The target is a bacterial SnoaL-like domain-containing protein.

Target sequence: MTVKLLLSRAVLAFAAAACLSAHAQVPVAEEPNHDKLLWSHNPILAHNKRLVYDFWREVFESGQVELADRYMKEDYIQHNPLVATGREPFKQFLAQVTPRSPIQPRVKAPLVRILAEGDMVTMVFARRLPDPRNPGQTYTTTWFDMFRIQDGQIAEHWDAATRN

Starting minibinder sequence: SSSVNYTPEELEAALAKLERELRLYFPGITDEQLDYIMRAAREDPEFAQFALGAIEANAKWNLPDGDIDKFYRMLARLARQLARRR

Computed backbone of the complex, before any changes:
């Protein structure tokens, strides 16, 4: 083994690492300070953010399905094609997919942002997924849930779900 | 309601998606578990739609705390319930 051979392997390894670093994703990072996420100059918007945050924490994450009556309109409109419109259909779905657990002091899901404007609130989450092109590696992406507020309750929901 | 009305082409696409997402979010899923879920979903579009919705709910918020055996048992129970109604 010559010095030239060892040097060539080190150069190739360095070049490959540099190339991978040049194409590395800037990761989507969660925001651990939820008080920052919930803040707004406009107290109506701050209230709407808190409503959706508490719904997520108490109802969606903790499986406390009867609390949906506090947060959601009876004729709640669902645009996710996998879940039926209506508060009662939402409660039935949730009861089947989320076991009841104690309500936690904060949303567990990896929040990135909470945005509010007018009667709309959008929660933005980080997601880490396996990379099918590169086994053993992951990448980050985002997921969005948007809500319309009416009369202090959640009236309508959108996300990026597809039927197929 | 009748929200579970897939055409044959839509059902095949939904089944392909279901298999991808099960393998993606539950890498420890056994071949036996996967086969059972996929057979049930092929025979029952209502179950296929439910399974896709359940994965999304669990993938967003209950993984990595998710338990593949608990999740599988929940899906298997529902598949049996729907089969009995037919």
């Amino acid at each position: 083994m010559t010095v030239k051979l060892l040097l060539s392997r080190a150069v190739l390894a360095f070049a490959a690492a540099a190339c991978l670093s040049a194409h590395a994703q800037v990761p989507v990072a969660e925001e651990p300070n939820h008080d920052k996420l919930l803040w707004s100059h406009n107290p109506i918007l701050a209230h709407n953010k808190r409503l959706v945050y508490d719904f997520w924490r108490e109802v969606f994450e903790s499986g406390q399905v009867e609390l949906a009556d506090r947060y959601m309109k009876e004729d709640y409109i669902q645009h996710n094609p996998l879940v039926a419109t209506g508060r009662e259909p939402f409660k039935q779905f949730l009861a089947q997919v989320t076991p009841r657990s104690p309500i936690q002091p904060r949303v567990k899901a990896p929040l990135v942002r909470i945005l509010a404007e007018g009667d709309m609130v959008t929660m933005v989450f980080a997601r880490r997924l396996p990379d099918p092109r590169n086994p053993g590696q992951t990448y980050t992406t985002t997921w969005f849930d948007m809500f319309r507020i009416q009369d202090g309750q959640i009236a309508e929901h959108w996300d990026a779900a597809t039927r197929n | 309601s009748s929200s579970v009305n897939y055409t044959p082409e839509e059902l095949e696409a939904a089944l392909a998606k279901l298999e991808r997402e099960l393998r993606l979010y539950f890498p420890g899923i056994t071949d036996e578990q996967l086969d059972y879920i996929m057979r049930a979903a092929r025979e029952d579009p209502e179950f296929a739609q439910f399974a896709l919705g359940a994965i999304e709910a669990n993938a967003k918020w209950n993984l990595p705390d998710g338990d593949i055996d608990k999740f599988y048992r929940m899906l298997a129970r529902l598949a049996r319930q729907l089969a009995r109604r037919r």

Every structure and every effect on binding described here comes from computation, not from experiment.

What does the replacement L24N do in the binder's first helix, where Leu24 rests against the target's Pro130?

The predicted effect is neutral, so the starting design remains the template, the best design so far and the basis of the next mutant. Asn24 also meets Pro130, suggesting that this contact does not require a hydrophobic side chain.

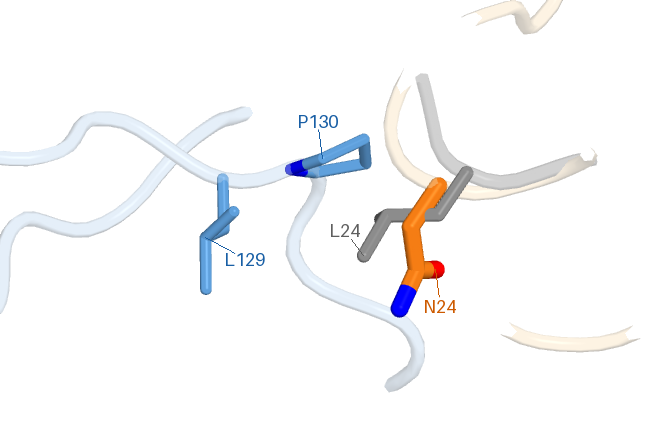
L24N, with the old side chain in gray, the new one in orange, and target residues Leu129 and Pro130 in blue. Here and below, any dashes link polar atoms that lie close in one sampled model; only those that persist from model to model count as bonds in the text.

What about N5S, where the binder's Asn5 hydrogen-bonds through its backbone to the target's Arg163?

Predicted binding is about the same, and the template stays. Ser5 keeps the bond, as is reasonable for an interaction made by the main chain.

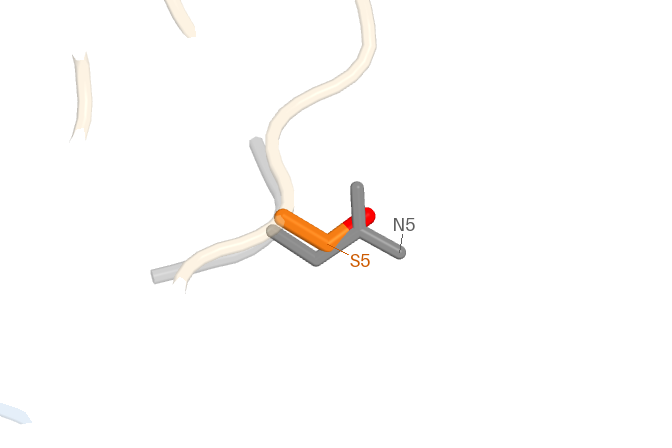
N5S, with no target residue near enough to be drawn.

How does A14Q fare, given that Ala14 in the binder's first helix lies against the target's Asn164?

This mutant has a negative predicted effect and is set aside. Gln14 only grazes target Arg163. Binder Lys17 gains contacts, but Tyr6 and Glu10 lose their hold on that arginine, including a hydrogen bond and a salt bridge. The longer side chain may displace the target's tail.

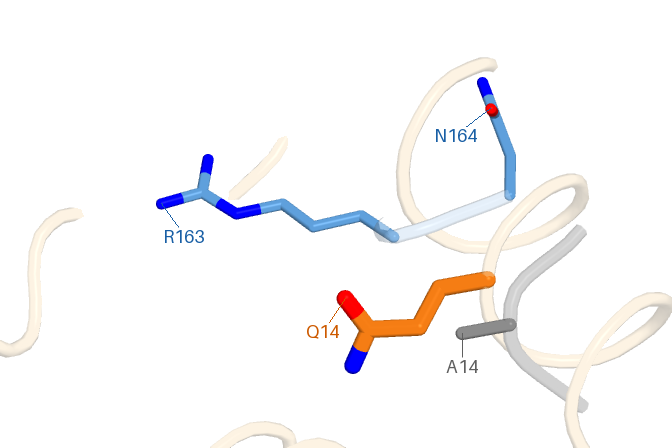
A14Q beside the target's Arg163 and Asn164.

Trp61, in the binder's third helix, leans on the target's Phe60. What comes of W61L?

The predicted effect is strongly positive, and this mutant becomes the template. Leu61 keeps the contact with Phe60 and also reaches the target's Glu61 and Thr98. A smaller hydrophobic side chain probably settles into this site more easily than the broad, rigid indole ring.

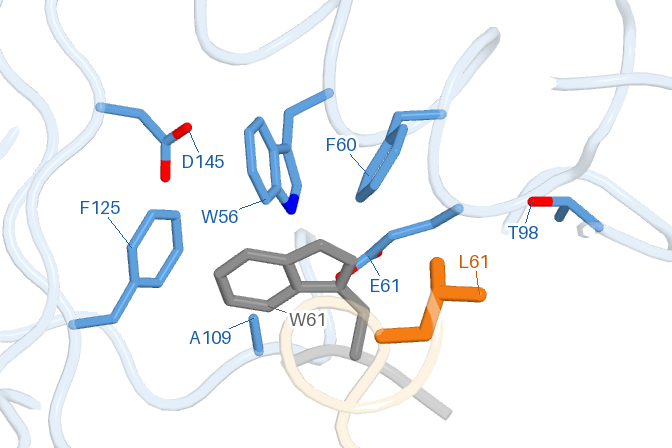
W61L among target residues including Trp56, Phe60, Glu61 and Thr98.

What if A14D puts an acid in place of the binder alanine that touches target Asn164?

The effect is predicted to be negative, so alanine stays. Asp14 finds no lasting partner, and binder Tyr6 and Glu10 again let go of target Arg163 while Lys17 gains contacts on the tail. Since neutral glutamine does much the same, size is a likelier cause than charge alone.

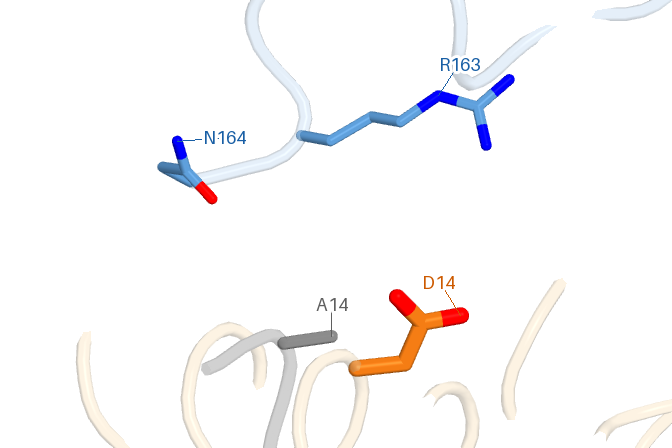
A14D with the target's Arg163 and Asn164.

The binder's neighboring Ala13 also touches target Asn164. How does A13E compare with the template?

Little changes in predicted binding, and the replacement is not kept. Glu13 preserves the contact and adds a hydrogen bond to Asn164. That bond may only repay the cost of drawing a charged group away from water.

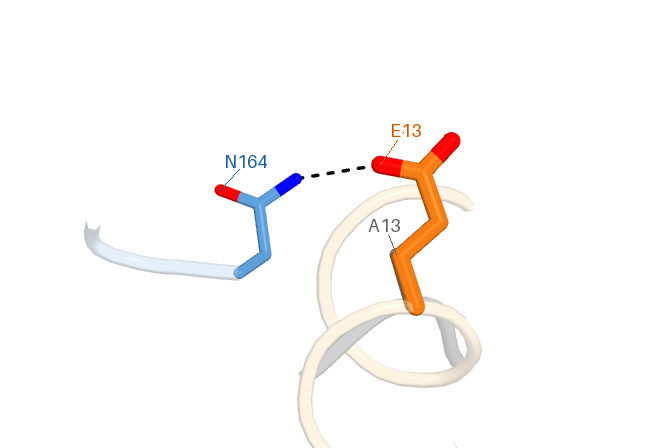
A13E next to the target's Asn164.

What happens with N62H, at a third-helix asparagine that just brushes the target's Pro110?

The predicted effect is negligible, leaving the template as it is. His62 sits more fully against Pro110, and binder Ala57 picks up target Val97, but these additions apparently contribute little.

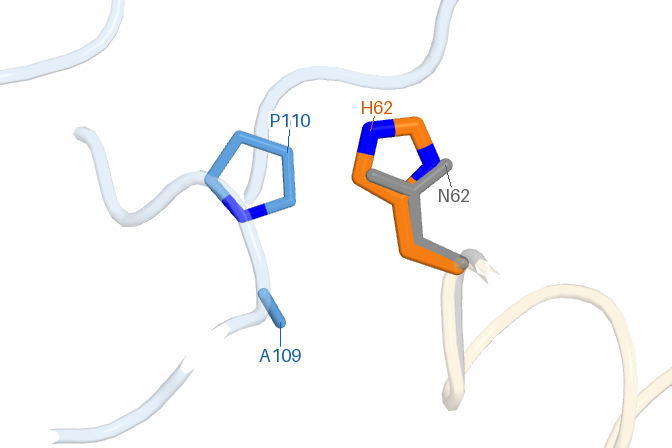
N62H near the target's Ala109 and Pro110.

Glu56 in the binder's third helix hydrogen-bonds to the target's Asn80, touches Ala161 and lies near the like-charged Asp159. What does E56S do?

A strongly negative predicted effect rules this mutant out. Ser56 hardly reaches Asn80, and binder Tyr6, Glu10 and Ala14 each lose an interaction with the target's tail. Serine seems too short for the site, and any relief of charge repulsion fails to compensate.

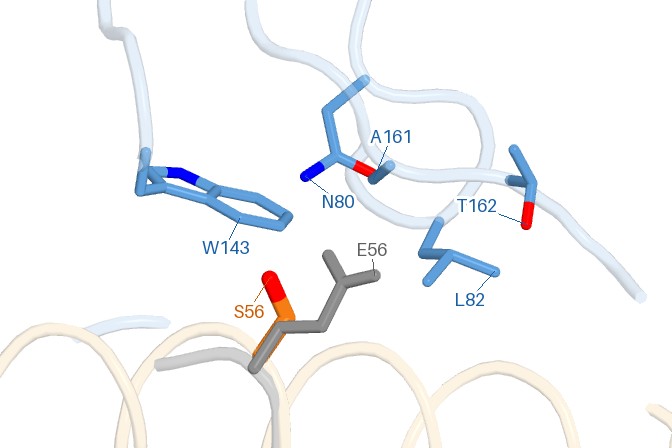
E56S amid the target's Asn80, Leu82, Trp143, Ala161 and Thr162.

How does F50I turn out, where the binder's Phe50 lies across Phe93, Gln96 and Val97 of a target helix?

Its predicted effect is negative, and phenylalanine is retained. Ile50 only skims those residues. Binder Ala54 and Leu78 gain contacts on that helix, but Tyr6 and Ala14 lose interactions with the target's tail. Branched isoleucine probably cannot cover the surface that the flat ring does.

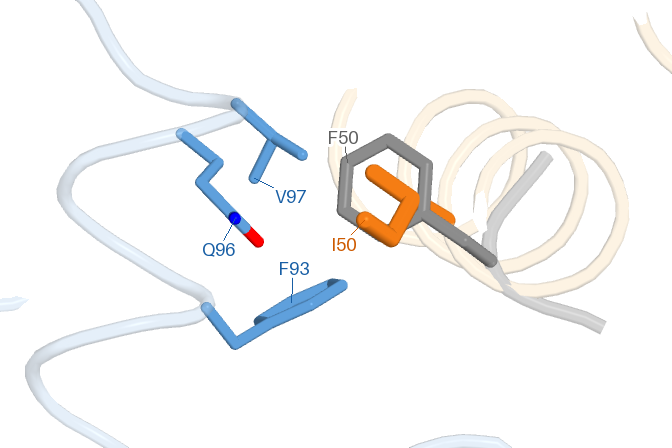
F50I facing the target's Phe93, Gln96 and Val97.

And L78V, in the binder's fourth helix, where Leu78 makes glancing contact with target Gln96?

Here the predicted effect is positive, so L78V joins W61L in the template. Val78 touches Gln96 just as lightly, but binder Arg77 now hydrogen-bonds to it. The benefit may be indirect, with the shorter side chain letting its neighbor approach.

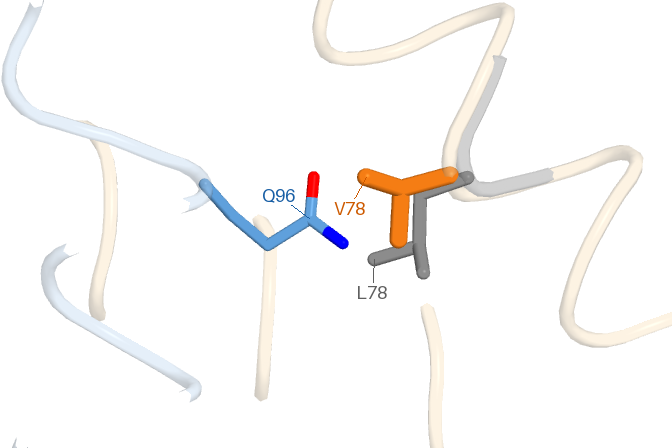
L78V beside the target's Gln96.

Does D65N matter, in a binder loop where Asp65 has no stable contact with the target?

The predicted effect is neutral, and aspartate stays. Asn65 has no regular partner either, so removing the charge appears to cost nothing in this template.

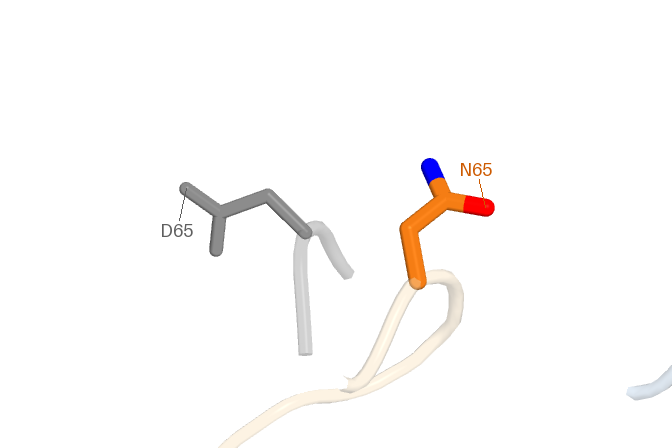
D65N, with the old binder overlaid on the new pose and no target residue close enough to draw.

What follows from A59W, at a third-helix alanine that scarcely reaches the target's Arg127?

Predicted binding holds roughly level, and the template is unchanged. Trp59 presses against the target's Arg127 and Trp143. There seems to be room for a large ring, though the contacts do not explain why it brings no gain.

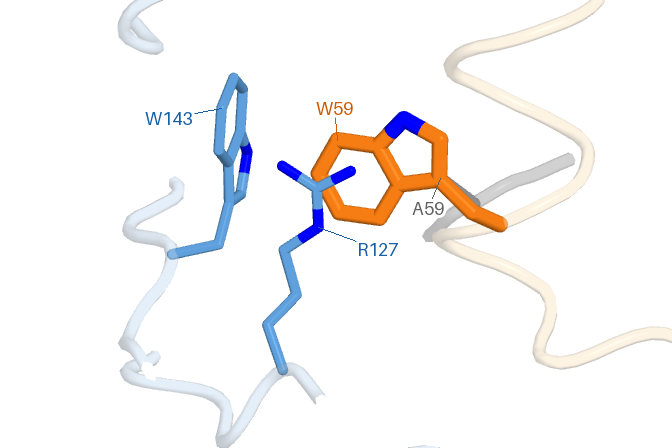
A59W with the target's Arg127 and Trp143.

Leu63 sits in a binder loop without a consistent target contact. What is the result of L63G?

The replacement has a positive predicted effect and is carried into the template. Gly63 has no steady contact either, yet binder Glu56 gains a salt bridge to target Arg127, and Val78 settles against target Gln96. Binder Asn5 and Asn62 lose their contacts with target Arg163 and Pro110, respectively. Glycine's backbone freedom may let the flanking helices seat differently.

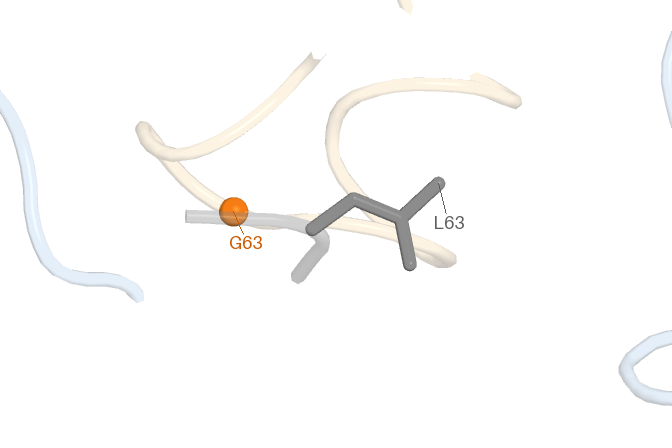
L63G, with the old binder superimposed on the new pose and no target residue within drawing range.

What does Q49K change, where the binder's Gln49 rests on the target's Leu82?

Essentially no effect is predicted, so glutamine remains. Lys49 lies against the same leucine, probably because both side chains offer a stretch of methylene groups whatever their tips carry.

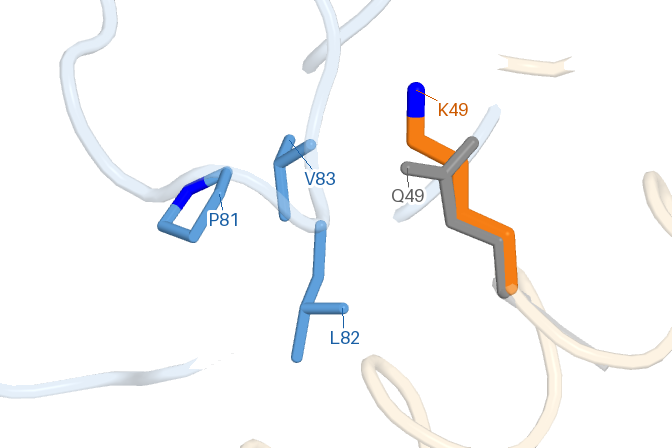
Q49K alongside the target's Pro81, Leu82 and Val83.

Gly53 in the binder's third helix lightly touches the target's Leu82 and Phe93. How does G53V do?

The predicted effect is negative, and the template keeps glycine. Val53 contacts both residues as well as target Val83, and other contacts appear elsewhere, but binder Tyr6 and Glu10 lose their grip on target Arg163. Added bulk here may shift the binder enough to disturb a distant anchor.

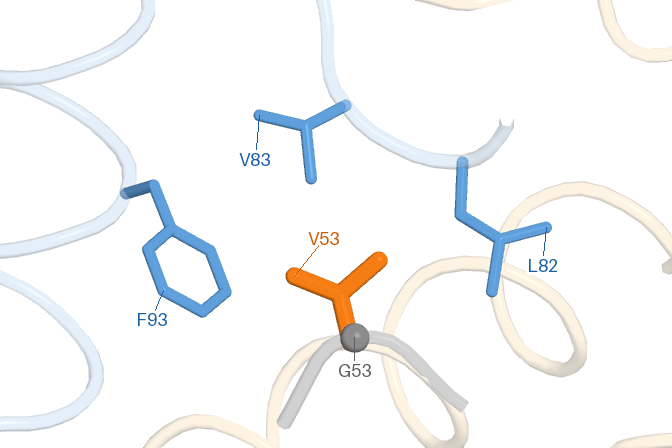
G53V with the target's Leu82, Val83 and Phe93.

What about E56Q, now that binder Glu56 pairs with the target's Arg127 and lies against its Trp143?

This mutant is predicted to be neutral and is not adopted. Gln56 keeps the Trp143 contact and trades the salt bridge for hydrogen bonds to target Asn80 and Asp159. Taken with E56S, made on an earlier template, this suggests that reach and a polar tip matter more than charge.

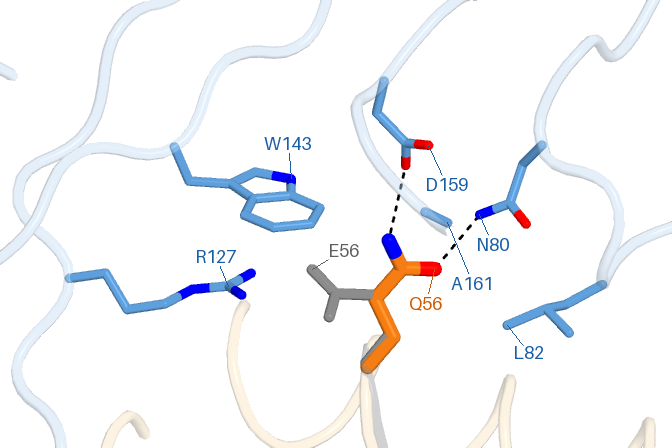
E56Q among target residues including Asn80, Arg127, Trp143 and Asp159.

How does Q81S affect things, when Gln81 in the binder's fourth helix hydrogen-bonds to target Gln96?

There is no appreciable predicted effect, and the template stands. Ser81 has no persistent contact with the target, so the lost bond was probably worth little.

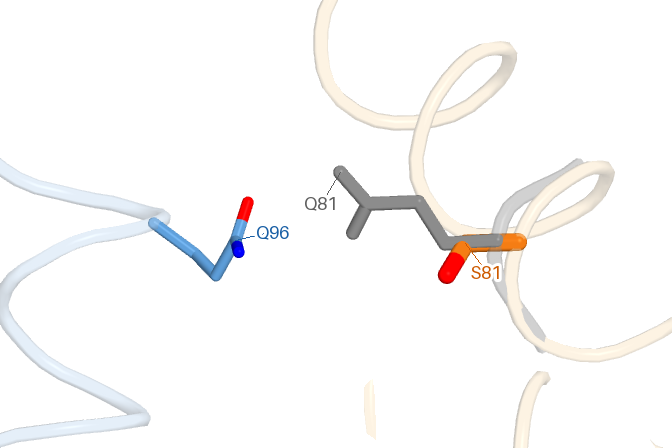
Q81S near the target's Gln96.

Which design comes out best overall?

It is the mutant carrying W61L, L63G and L78V. Its predicted binding is far better than that of the start, and its interface is modelled with confidence.

Final sequence: SSSVNYTPEELEAALAKLERELRLYFPGITDEQLDYIMRAAREDPEFAQFALGAIEANAKLNGPDGDIDKFYRMLARVARQLARRR

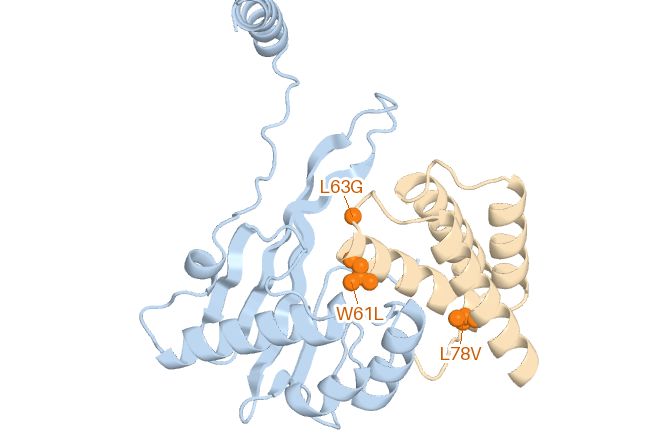
The whole final complex, with the target in pale blue, the binder in pale orange and side chains that differ from the start as orange spheres.

What does this target want from a binder?

The predictions favor an interface built around the binder's third helix. Aromatic Phe50 covers the target's Phe93, Gln96 and Val97, while leucine at binder position 61 suits the site by target Phe60 much better than tryptophan. Position 56 calls for a long polar side chain, either glutamate or glutamine. Binder Lys60 forms salt bridges with target Asp145 and Asp159, though no mutant tests it.

They also favor keeping the target's tail in place, with binder Tyr6 and Glu10 holding target Arg163 and a small alanine at binder position 14. Every mutant with a negative predicted effect loses at least part of that hold. Glycine at 63 and valine at 78 are preferred to leucine, apparently in large part through contacts made by other residues.

The replacements to avoid, on these predictions, are larger polar residues at 14, isoleucine at 50, valine's bulk at 53 and a short serine at 56. Binder positions 5, 13, 24, 49, 59, 62, 65 and 81 each tolerate the one alternative tried, and extra contacts alone do not guarantee better predicted binding.